Interviewer: The target is a helix-turn-helix type 11 domain-containing protein from Chloroflexota.

Target sequence: MGRRPSQGRLDKYEEIIPEHPDTIRPSQIAQFLQVSRSTVQRDLPALEEQGTLLIEDNRGLLSLFRRRG

Starting antibody Fv, numbered sequentially along each chain: VH: QVQLVQSGAEVKKPGASVKVSCKASGYTSTGPLMNWVRQAPGQGLEWIGWIHRGVDLTKYNEKFKGRVTMTRDTSISTAYMELSRLRSDDTAVYYCATIVRTGPERHSYWGQGTLVTVSS VL: DIQMTQSPSSLSASVGDRVTITCKASQNVYEYLAWFQQKPGKAPKALIYSASSLLSGVPSRFSGSGSGTDFTLTISSLQPEDFATYYCQQRPGGTRTFGQGTKLEIK

Structure prediction before any mutation:
């Protein structure tokens, strides 16, 4: 059972992840947030749970899919 | 409210360089990408490139690759676009622009434009 | 390079008219097409992203449709403040290309 990431960190993902079709590497996100790459990967489910829809391409690059209200 | 304030007009000779600044104020956050777009007198819009707000990630229009450099200084919320080896056909108004995301909302913000005149 | 061709290059219309502007891409751009408005002497602003999604504060008389290579911007009932130049822009692959613009003038 993993620890839920802080809301402050979750909010920063939406600040830095560009909208599809523009992409960003998980390692670049990790650098910006000053966390490990594995922490970024563990945060992704929490982002999706709160309604932040993400697209991961076949190279593992991330983009924000349009938010649904 | 986000406001994008650009540096003042510039007059340059062919072969020179110009560096235009774009300061975000009035709000603590811009969107993830700062775009640069230019418009020659009486002409349409031309995309130059974008720079990411926080990581070393840029994308340039191939037309300008090798002549354009985009940088930022996050401590003063300012993005920069530098264009080198200027020619007369680089005369244009240069804009910075971003889309700020607030929940499901998207808001378009553009700087006021910076006229760069390249003449001999 | 993906080229974007707008039609018409200019048109005249009256307040209350329904106006349709088209944009054709030289290659498939999926839904990654934006529309911009620029009034004389002013910076542009985005109206629509992802072919059909309105930016905040954009009046509902504006709508966008299309996917692939053929896109349409529609103004359902033209207002005096809508006289402007309109640009489409493709976004796939992280690069961006504007169409040449469509100038909408008062009749």
């Amino acid at each position: 059972m993993g620890r839920r990431p802080s809301q402050g960190r979750l909010d920063k993902y939406e600040e830095i992840i560009p909208e599809h079709p523009d992409t960003i590497r998980p390692s670049q996100i990790a650098q910006f947030l000053q966390v490990s790459r594995s922490t970024v990967q563990r945060d992704l489910p929490a982002l999706e749970e709160q309604g932040t829809l993400l697209i991961e391409d076949n190279r593992g690059l991330l983009s924000l899919f349009r938010r649904r209200g | 409210q986000v406001q994008l304030v650009q540096s003042g007009a510039e007059v340059k000779k062919p072969g020179a360089s110009v560096k235009v600044s774009c300061k975000a104020s009035g709000y603590t956050s811009t969107g993830p990408l700062m775009n640069w777009v230019r418009q020659a007198p009486g002409q349409g819009l031309e995309w130059i490139g974008w720079i990411h707000r926080g990581v070393d990630l840029t994308k340039y229009n191939e037309k300008f690759k090798g002549r354009v450099t985009m940088t930022r200084d996050t401590s003063i919320s300012t993005a920069y676009m530098e264009l080198s080896r200027l020619r007369s056909d680089d005369t244009a108004v240069y804009y910075c622009a971003t889309i700020v995301r607030t929940g499901p909302e998207r808001h378009s913000y553009w700087g006021q434009g910076t006229l760069v005149t390249v003449s001999s | 390079d993906i080229q974007m061709t707008q039609s018409p290059s200019s048109l005249s219309a009256s307040v209350g008219d329904r106006v349709t502007i088209t944009c054709k891409a030289s290659q498939n751009v999926y839904e990654y097409l934006a529309w911009f408005q620029q009034k004389p002497g002013k910076a542009p602003k985005a109206l629509i992203y992802s072919a059909s999604s309105l930016l905040s504060g954009v009046p509902s008389r504006f709508s966008g449709s299309g996917s692939g290579t053929d896109f349409t911007l529609t103004i359902s009932s033209l207002q005096p403040e809508d006289f402007a130049t309109y640009y489409c822009q493709q976004r796939p692959g992280g690069t961006r290309t504007f169409g040449q613009g469509t100038k909408l003038e008062i009749k």

All structures and binding effects discussed here are computed, not measured in a laboratory.

How would the binder fare with isoleucine in place of heavy-chain Gly31 and tyrosine in place of heavy-chain Leu57?

Designer: Likely worse than the starting design, which remains our reference. Gly31 only grazes target Glu15, and Leu57 brushes target Thr23, Ile24 and Gln28. The larger side chains may not fit, but the variant has no reliable modelled arrangement to show that.

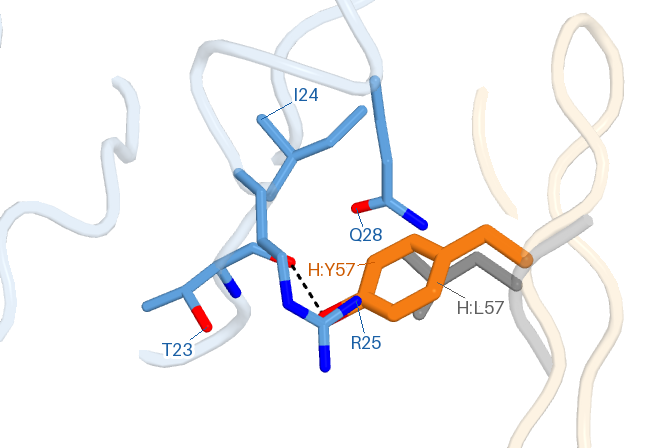
Tyrosine in place of heavy-chain Leu57 near target Thr23, Ile24 and Gln28, with the old side chain gray, the new one orange and target residues blue. Throughout, dashed lines are the polar contacts of just the one model drawn; the discussion ignores those that don't recur across predictions.

Interviewer: With phenylalanine in place of heavy-chain Gly54 and histidine in place of heavy-chain Arg106, would the complex be more or less stable?

Designer: More stable, by prediction, so this becomes the reference. Gly54 hardly reaches target Phe32, whereas the new ring rests against both Phe32 and Ile16, plausibly burying hydrophobic surface. His106 replaces a salt bridge to target Glu19 with a hydrogen bond. Heavy-chain His52 loses contact with target Ile24, and light-chain Tyr49 with target Arg66. Neither mutation can take sole credit.

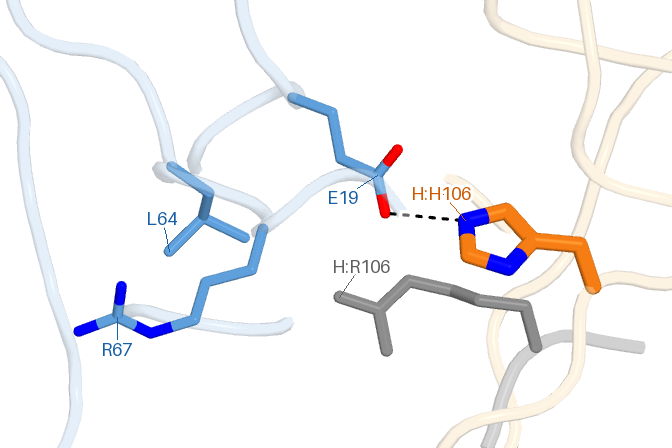
Histidine in place of heavy-chain Arg106, with target Glu19, Leu64 and Arg67.

Interviewer: Is methionine in place of heavy-chain His52, with leucine in place of light-chain Pro92, an improvement?

Designer: No, it's predicted to be a large step backward. His52 lies against target Ile16 and hydrogen-bonds to its backbone, a bond methionine's side chain cannot donate. Pro92 only skims target Pro21. The variant cannot be placed with confidence, and either mutation could be responsible.

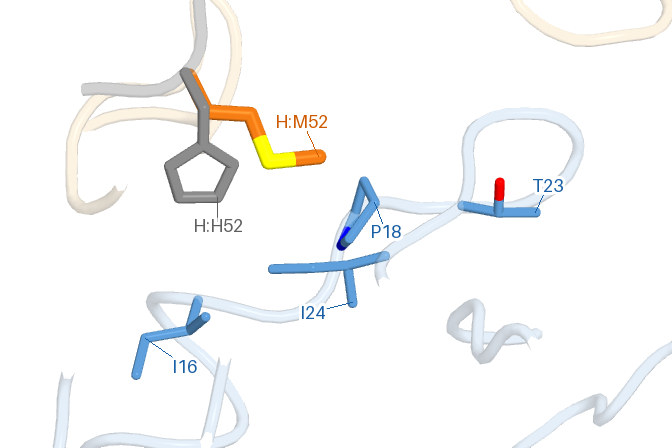
Methionine in place of heavy-chain His52, with target Ile16, Pro18 and Ile24.

Interviewer: How would histidine in place of heavy-chain Phe54 and serine in place of heavy-chain Arg101 fare?

Designer: Likely worse than the reference. His54 keeps contact with target Phe32 and hydrogen-bonds to Glu15, but gives up Ile16. Ser101 avoids arginine's like-charge approach to target Arg66, instead bonding to Glu19 and touching Arg67. I infer that the new polar contacts may not repay the lost packing.

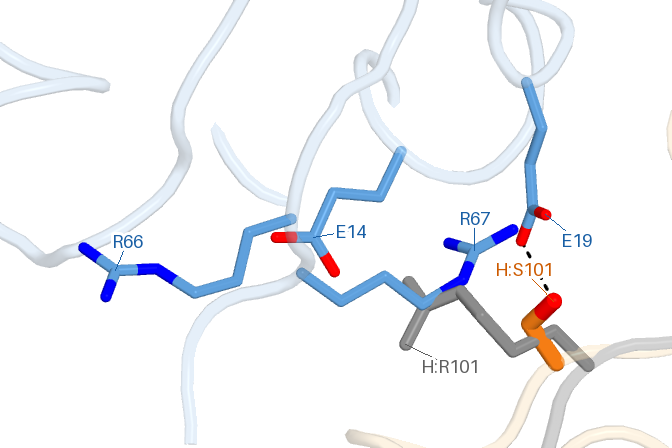
Serine in place of heavy-chain Arg101, with target Glu19, Arg66 and Arg67.

Interviewer: What happens to stability with asparagine in place of heavy-chain Pro32 and leucine in place of heavy-chain His52?

Designer: The complex is predicted to be far less stable, with no dependable binding geometry. Pro32 sits against target Ile16 and Pro18, a nonpolar surface that probably suits asparagine poorly. Leucine also cannot supply His52's hydrogen bond to that isoleucine's backbone.

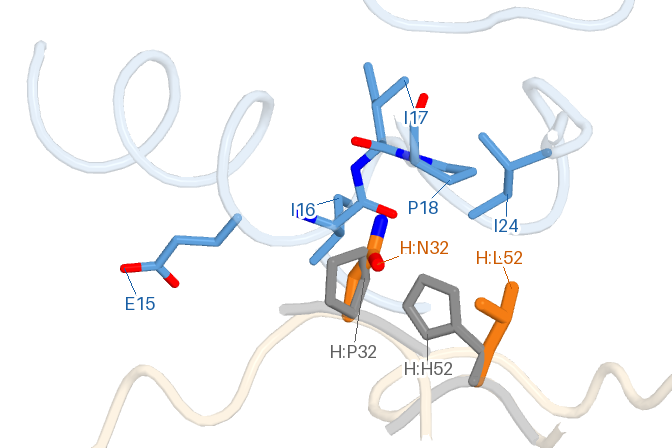
Asparagine in place of heavy-chain Pro32 and leucine in place of heavy-chain His52, overlaid on the earlier design's pose near target Ile16 and Pro18.

Interviewer: Does arginine in place of heavy-chain Leu33, with histidine in place of heavy-chain Val55, improve binding?

Designer: No, the prediction is much worse. Leu33 contacts target Pro18 and Asp22, while Val55 meets target Gln28 and Phe32. Arginine might seem a natural partner for Asp22, but no trustworthy arrangement emerges. Both sites may prefer compact, nonpolar side chains.

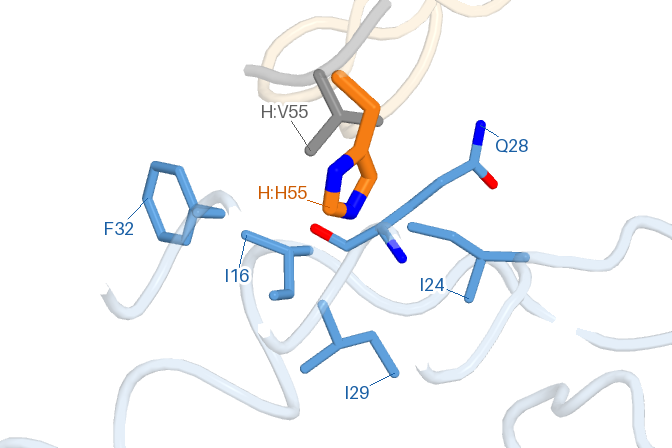
Histidine in place of heavy-chain Val55, overlaid on the earlier design's pose near target Ile24, Gln28 and Phe32.

Interviewer: How would the binder do with glycine in place of heavy-chain His52 and histidine in place of heavy-chain Arg101?

Designer: Likely far worse, and its position on the target is uncertain. Glycine removes the side chain that touches and bonds to target Ile16. Replacing Arg101 could ease repulsion from target Arg66, but brings no evident rescue. Methionine, leucine and glycine at 52 all accompany large setbacks, which suggests His52 matters, although it never changes alone.

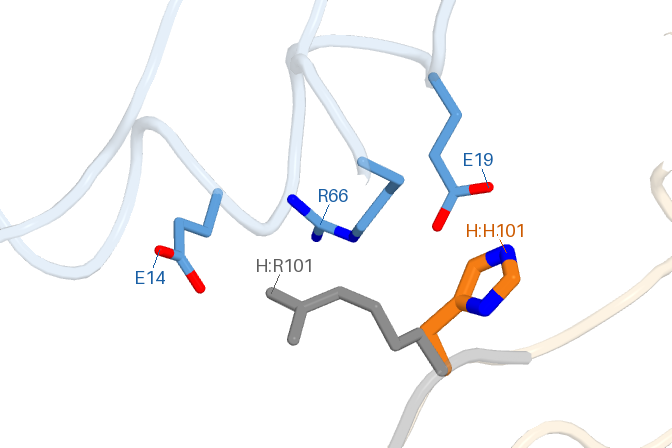
Histidine in place of heavy-chain Arg101, overlaid on the earlier design's pose near target Glu14, Glu19 and Arg66.

Interviewer: Would phenylalanine in place of heavy-chain Leu57 and serine in place of light-chain Arg96 make the complex more or less stable?

Designer: Much less stable, as modelled, with no convincing placement. Serine cannot reproduce Arg96's salt bridge to target Asp22. Leu57 now rests against target Ile24 and Gln28, where an aromatic ring may be too bulky, as tyrosine may have been.

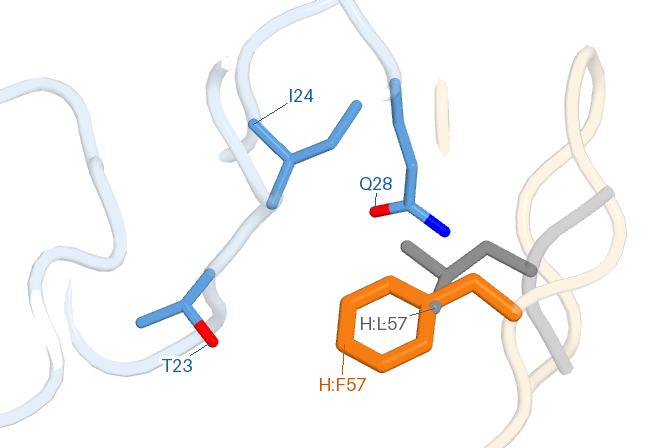
Phenylalanine in place of heavy-chain Leu57, with target Thr23, Ile24 and Gln28.

Interviewer: Is leucine in place of heavy-chain Ile99, with alanine in place of light-chain Pro92, an improvement?

Designer: Yes, a large predicted improvement, and both mutations join the reference. The direct contacts don't explain it: neither residue at 99 consistently touches the target, and Ala92 only grazes target Pro21, as proline does. However, neighbouring light-chain Arg91 gains a hydrogen bond to the backbone of target His20. Removing proline's constraint might let that loop settle, or Leu99 might adjust the antibody's internal packing.

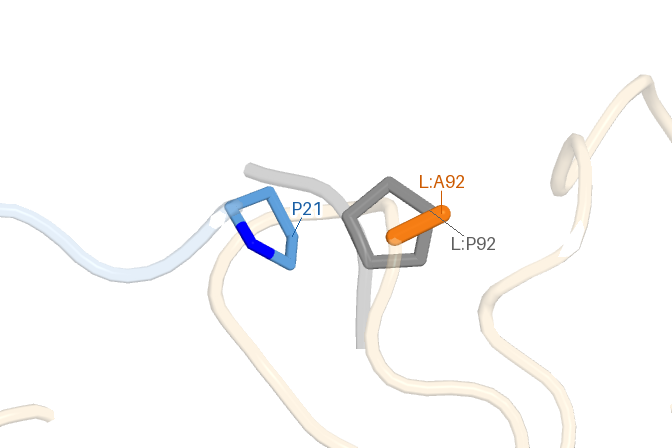
Alanine in place of light-chain Pro92, with target Pro21.

Interviewer: How would asparagine in place of heavy-chain Leu57 and serine in place of light-chain Tyr32 fare?

Designer: Likely much worse than the reference. Asn57 trades packing against target Ile24 for a hydrogen bond to Thr23's backbone. Tyr32 bonds to target His20 and covers both His20 and Pro21, whereas serine scarcely reaches Pro21. Light-chain Arg91 also loses its hold on those residues, so the tyrosine may help support it.

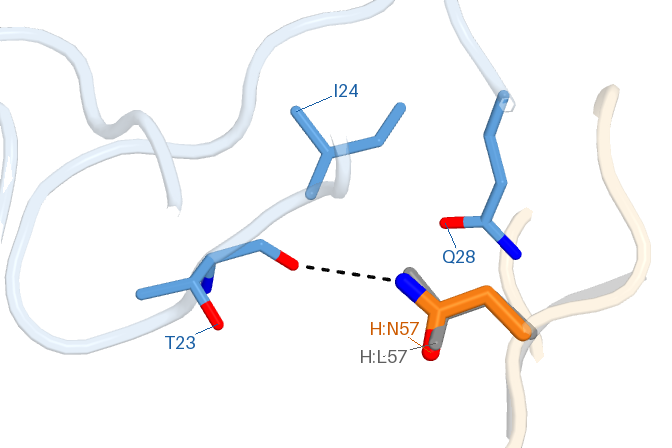
Asparagine in place of heavy-chain Leu57, with target Thr23, Ile24 and Gln28.

Interviewer: How stable would the complex be with tyrosine in place of heavy-chain Phe54 and histidine in place of heavy-chain Val55?

Designer: Far less stable, by prediction, and without a reliable binding geometry. In the reference, Phe54 nestles against target Glu15, Ile16 and Phe32, with Val55 also against Phe32. Both mutations add bulk and polarity at a largely hydrophobic patch. Since His55 appears in an earlier setback too, I can't single out tyrosine's hydroxyl.

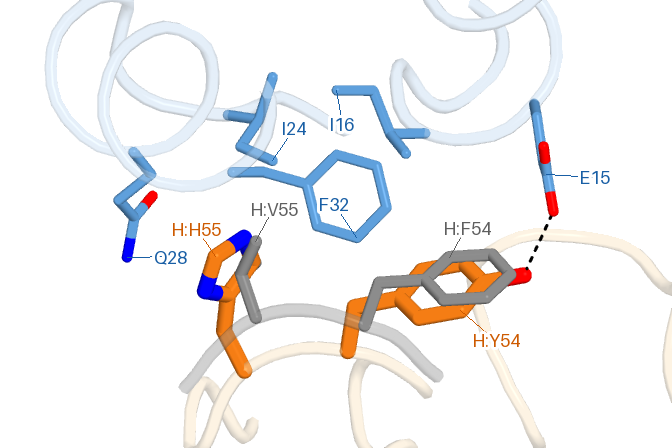
Tyrosine in place of heavy-chain Phe54 and histidine in place of heavy-chain Val55, with target Glu15, Ile16 and Phe32.

Interviewer: Is arginine in place of heavy-chain His106, with leucine in place of light-chain Ala92, an improvement?

Designer: No, it's a big step backward in predicted binding. Arg106 turns the hydrogen bond with target Glu19 back into a salt bridge, but lies against the positively charged target Arg66. Leu92 still only brushes target Pro21, while light-chain Arg91 loses its His20 backbone bond and its Pro21 contact. Leucine may be disturbing that loop.

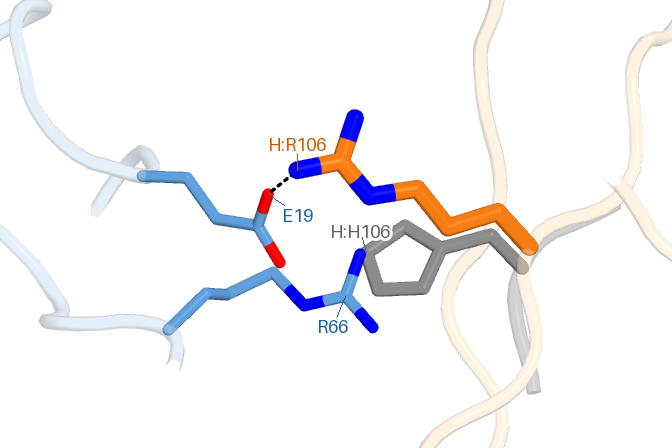
Arginine in place of heavy-chain His106, with target Glu19 and Arg66.

Interviewer: How would the binder fare with phenylalanine in place of light-chain Gly94 and histidine in place of light-chain Arg96?

Designer: Likely far worse, with no clear placement on the target. Gly94 sits at the edge of target Asp22, where a ring could crowd the loop. Histidine, shorter and usually neutral, is a poor substitute in Arg96's salt bridge to that aspartate. As with serine, losing the charge is a plausible cause.

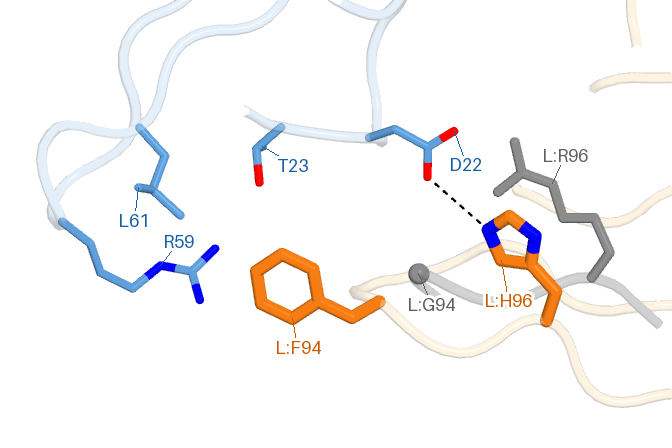
Phenylalanine in place of light-chain Gly94 and histidine in place of light-chain Arg96, with target Asp22 and Thr23.

Interviewer: With tyrosine in place of light-chain Arg91 and aspartate in place of light-chain Ala92, is the complex more or less stable?

Designer: It's computed to be much less stable. Tyr91 keeps contact with target Pro21, but loses arginine's bond to the His20 backbone and its salt bridge to Asp22. Asp92 hardly touches Pro21 and adds negative charge near an acidic loop, probably unhelpfully. The binder shifts, and heavy-chain Pro32 slips off target Ile16.

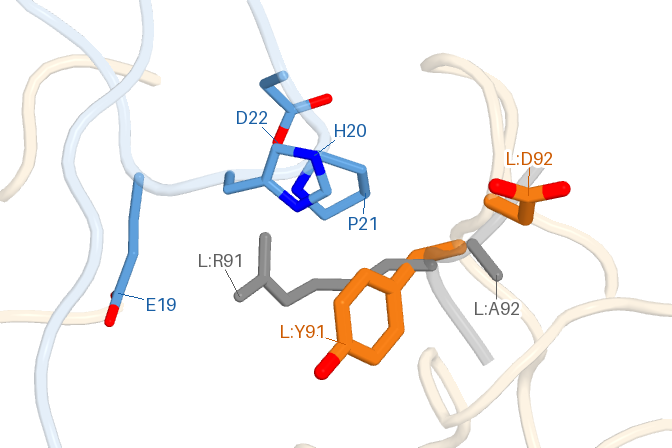
Tyrosine in place of light-chain Arg91 and aspartate in place of light-chain Ala92, with target His20, Pro21 and Asp22.

Interviewer: Is glutamate in place of heavy-chain Asp56, with arginine in place of heavy-chain His106, an improvement?

Designer: No, it's predicted to be on par, so the reference stays. Position 56 bonds to target Gln28 through its own backbone, which glutamate preserves. Arg106 again pairs with target Glu19 while approaching Arg66. Heavy-chain Trp50 gains contact with target Asp22, and light-chain Arg91 loses Pro21. Arginine seems tolerable at 106, which points toward Leu92 in the earlier setback and Phe54 in the first gain, without proving either.

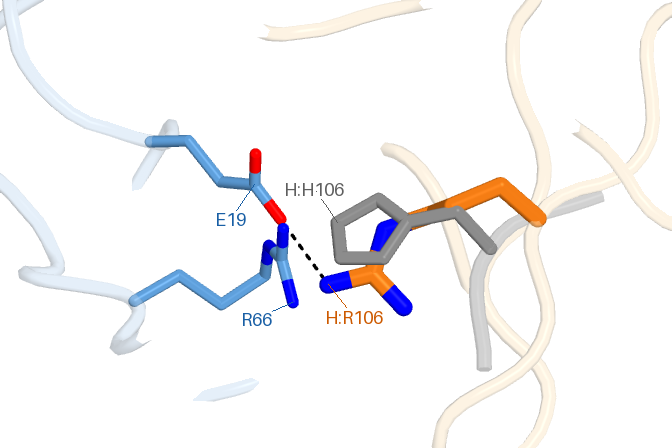
Arginine in place of heavy-chain His106, with target Glu19 and Arg66.

Interviewer: How would lysine in place of heavy-chain Leu57 and histidine in place of light-chain Arg91 fare?

Designer: Likely far worse than the reference. Lys57 leaves target Ile24 and only skims Thr23 and Gln28. His91 just reaches target Pro21, forfeiting the links to His20 and Asp22. Heavy-chain His52 and Val55 pick up contact with Ile24, apparently without compensating.

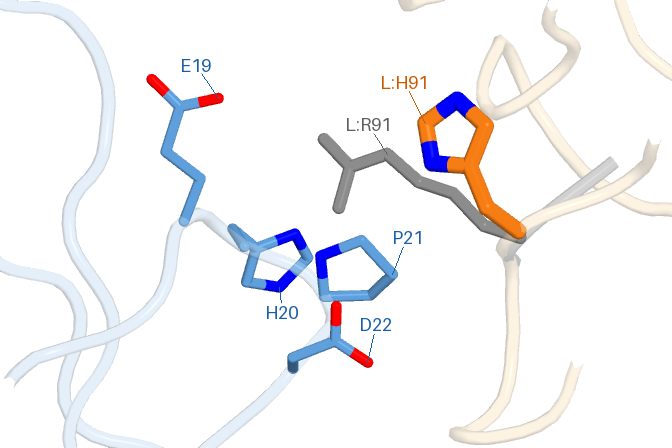
Histidine in place of light-chain Arg91, with target His20, Pro21 and Asp22.

Interviewer: Which design comes out best overall?

Designer: The one carrying heavy-chain Phe54, Leu99 and His106 with light-chain Ala92. It's predicted to bind far better than the starting design, though confidence in its interface is only moderate.

Its sequence: VH: QVQLVQSGAEVKKPGASVKVSCKASGYTSTGPLMNWVRQAPGQGLEWIGWIHRFVDLTKYNEKFKGRVTMTRDTSISTAYMELSRLRSDDTAVYYCATLVRTGPEHHSYWGQGTLVTVSS VL: DIQMTQSPSSLSASVGDRVTITCKASQNVYEYLAWFQQKPGKAPKALIYSASSLLSGVPSRFSGSGSGTDFTLTISSLQPEDFATYYCQQRAGGTRTFGQGTKLEIK

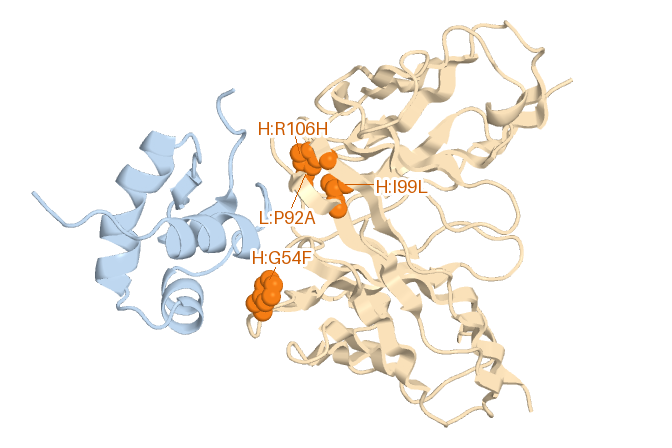
The whole final complex, with the target pale blue, the binder pale orange and side chains that differ from the start as orange spheres.

Interviewer: What does this target want from a binder?

Designer: The predictions favor nonpolar cover for target Ile16, Pro18, Ile24 and Phe32, supplied by heavy-chain Pro32, Leu33, Phe54, Val55 and Leu57, with heavy-chain His52 bonding to Ile16's backbone. The target's loop from Glu19 to Asp22 calls for positive charges and hydrogen-bond donors. Heavy-chain Arg101 and either histidine or arginine at 106 meet Glu19, light-chain Tyr32 and Arg91 hold His20 and Pro21, and light-chain Arg91 and Arg96 pair with Asp22.

They also favor a small residue at light-chain 92, alongside leucine at heavy-chain 99. They argue against replacing heavy-chain His52, giving up those light-chain arginines or the tyrosine, putting polar or bulkier groups at heavy-chain 55 and 57, and crowding light-chain 92 or 94. Because the mutations come in pairs, each single-position preference remains an inference.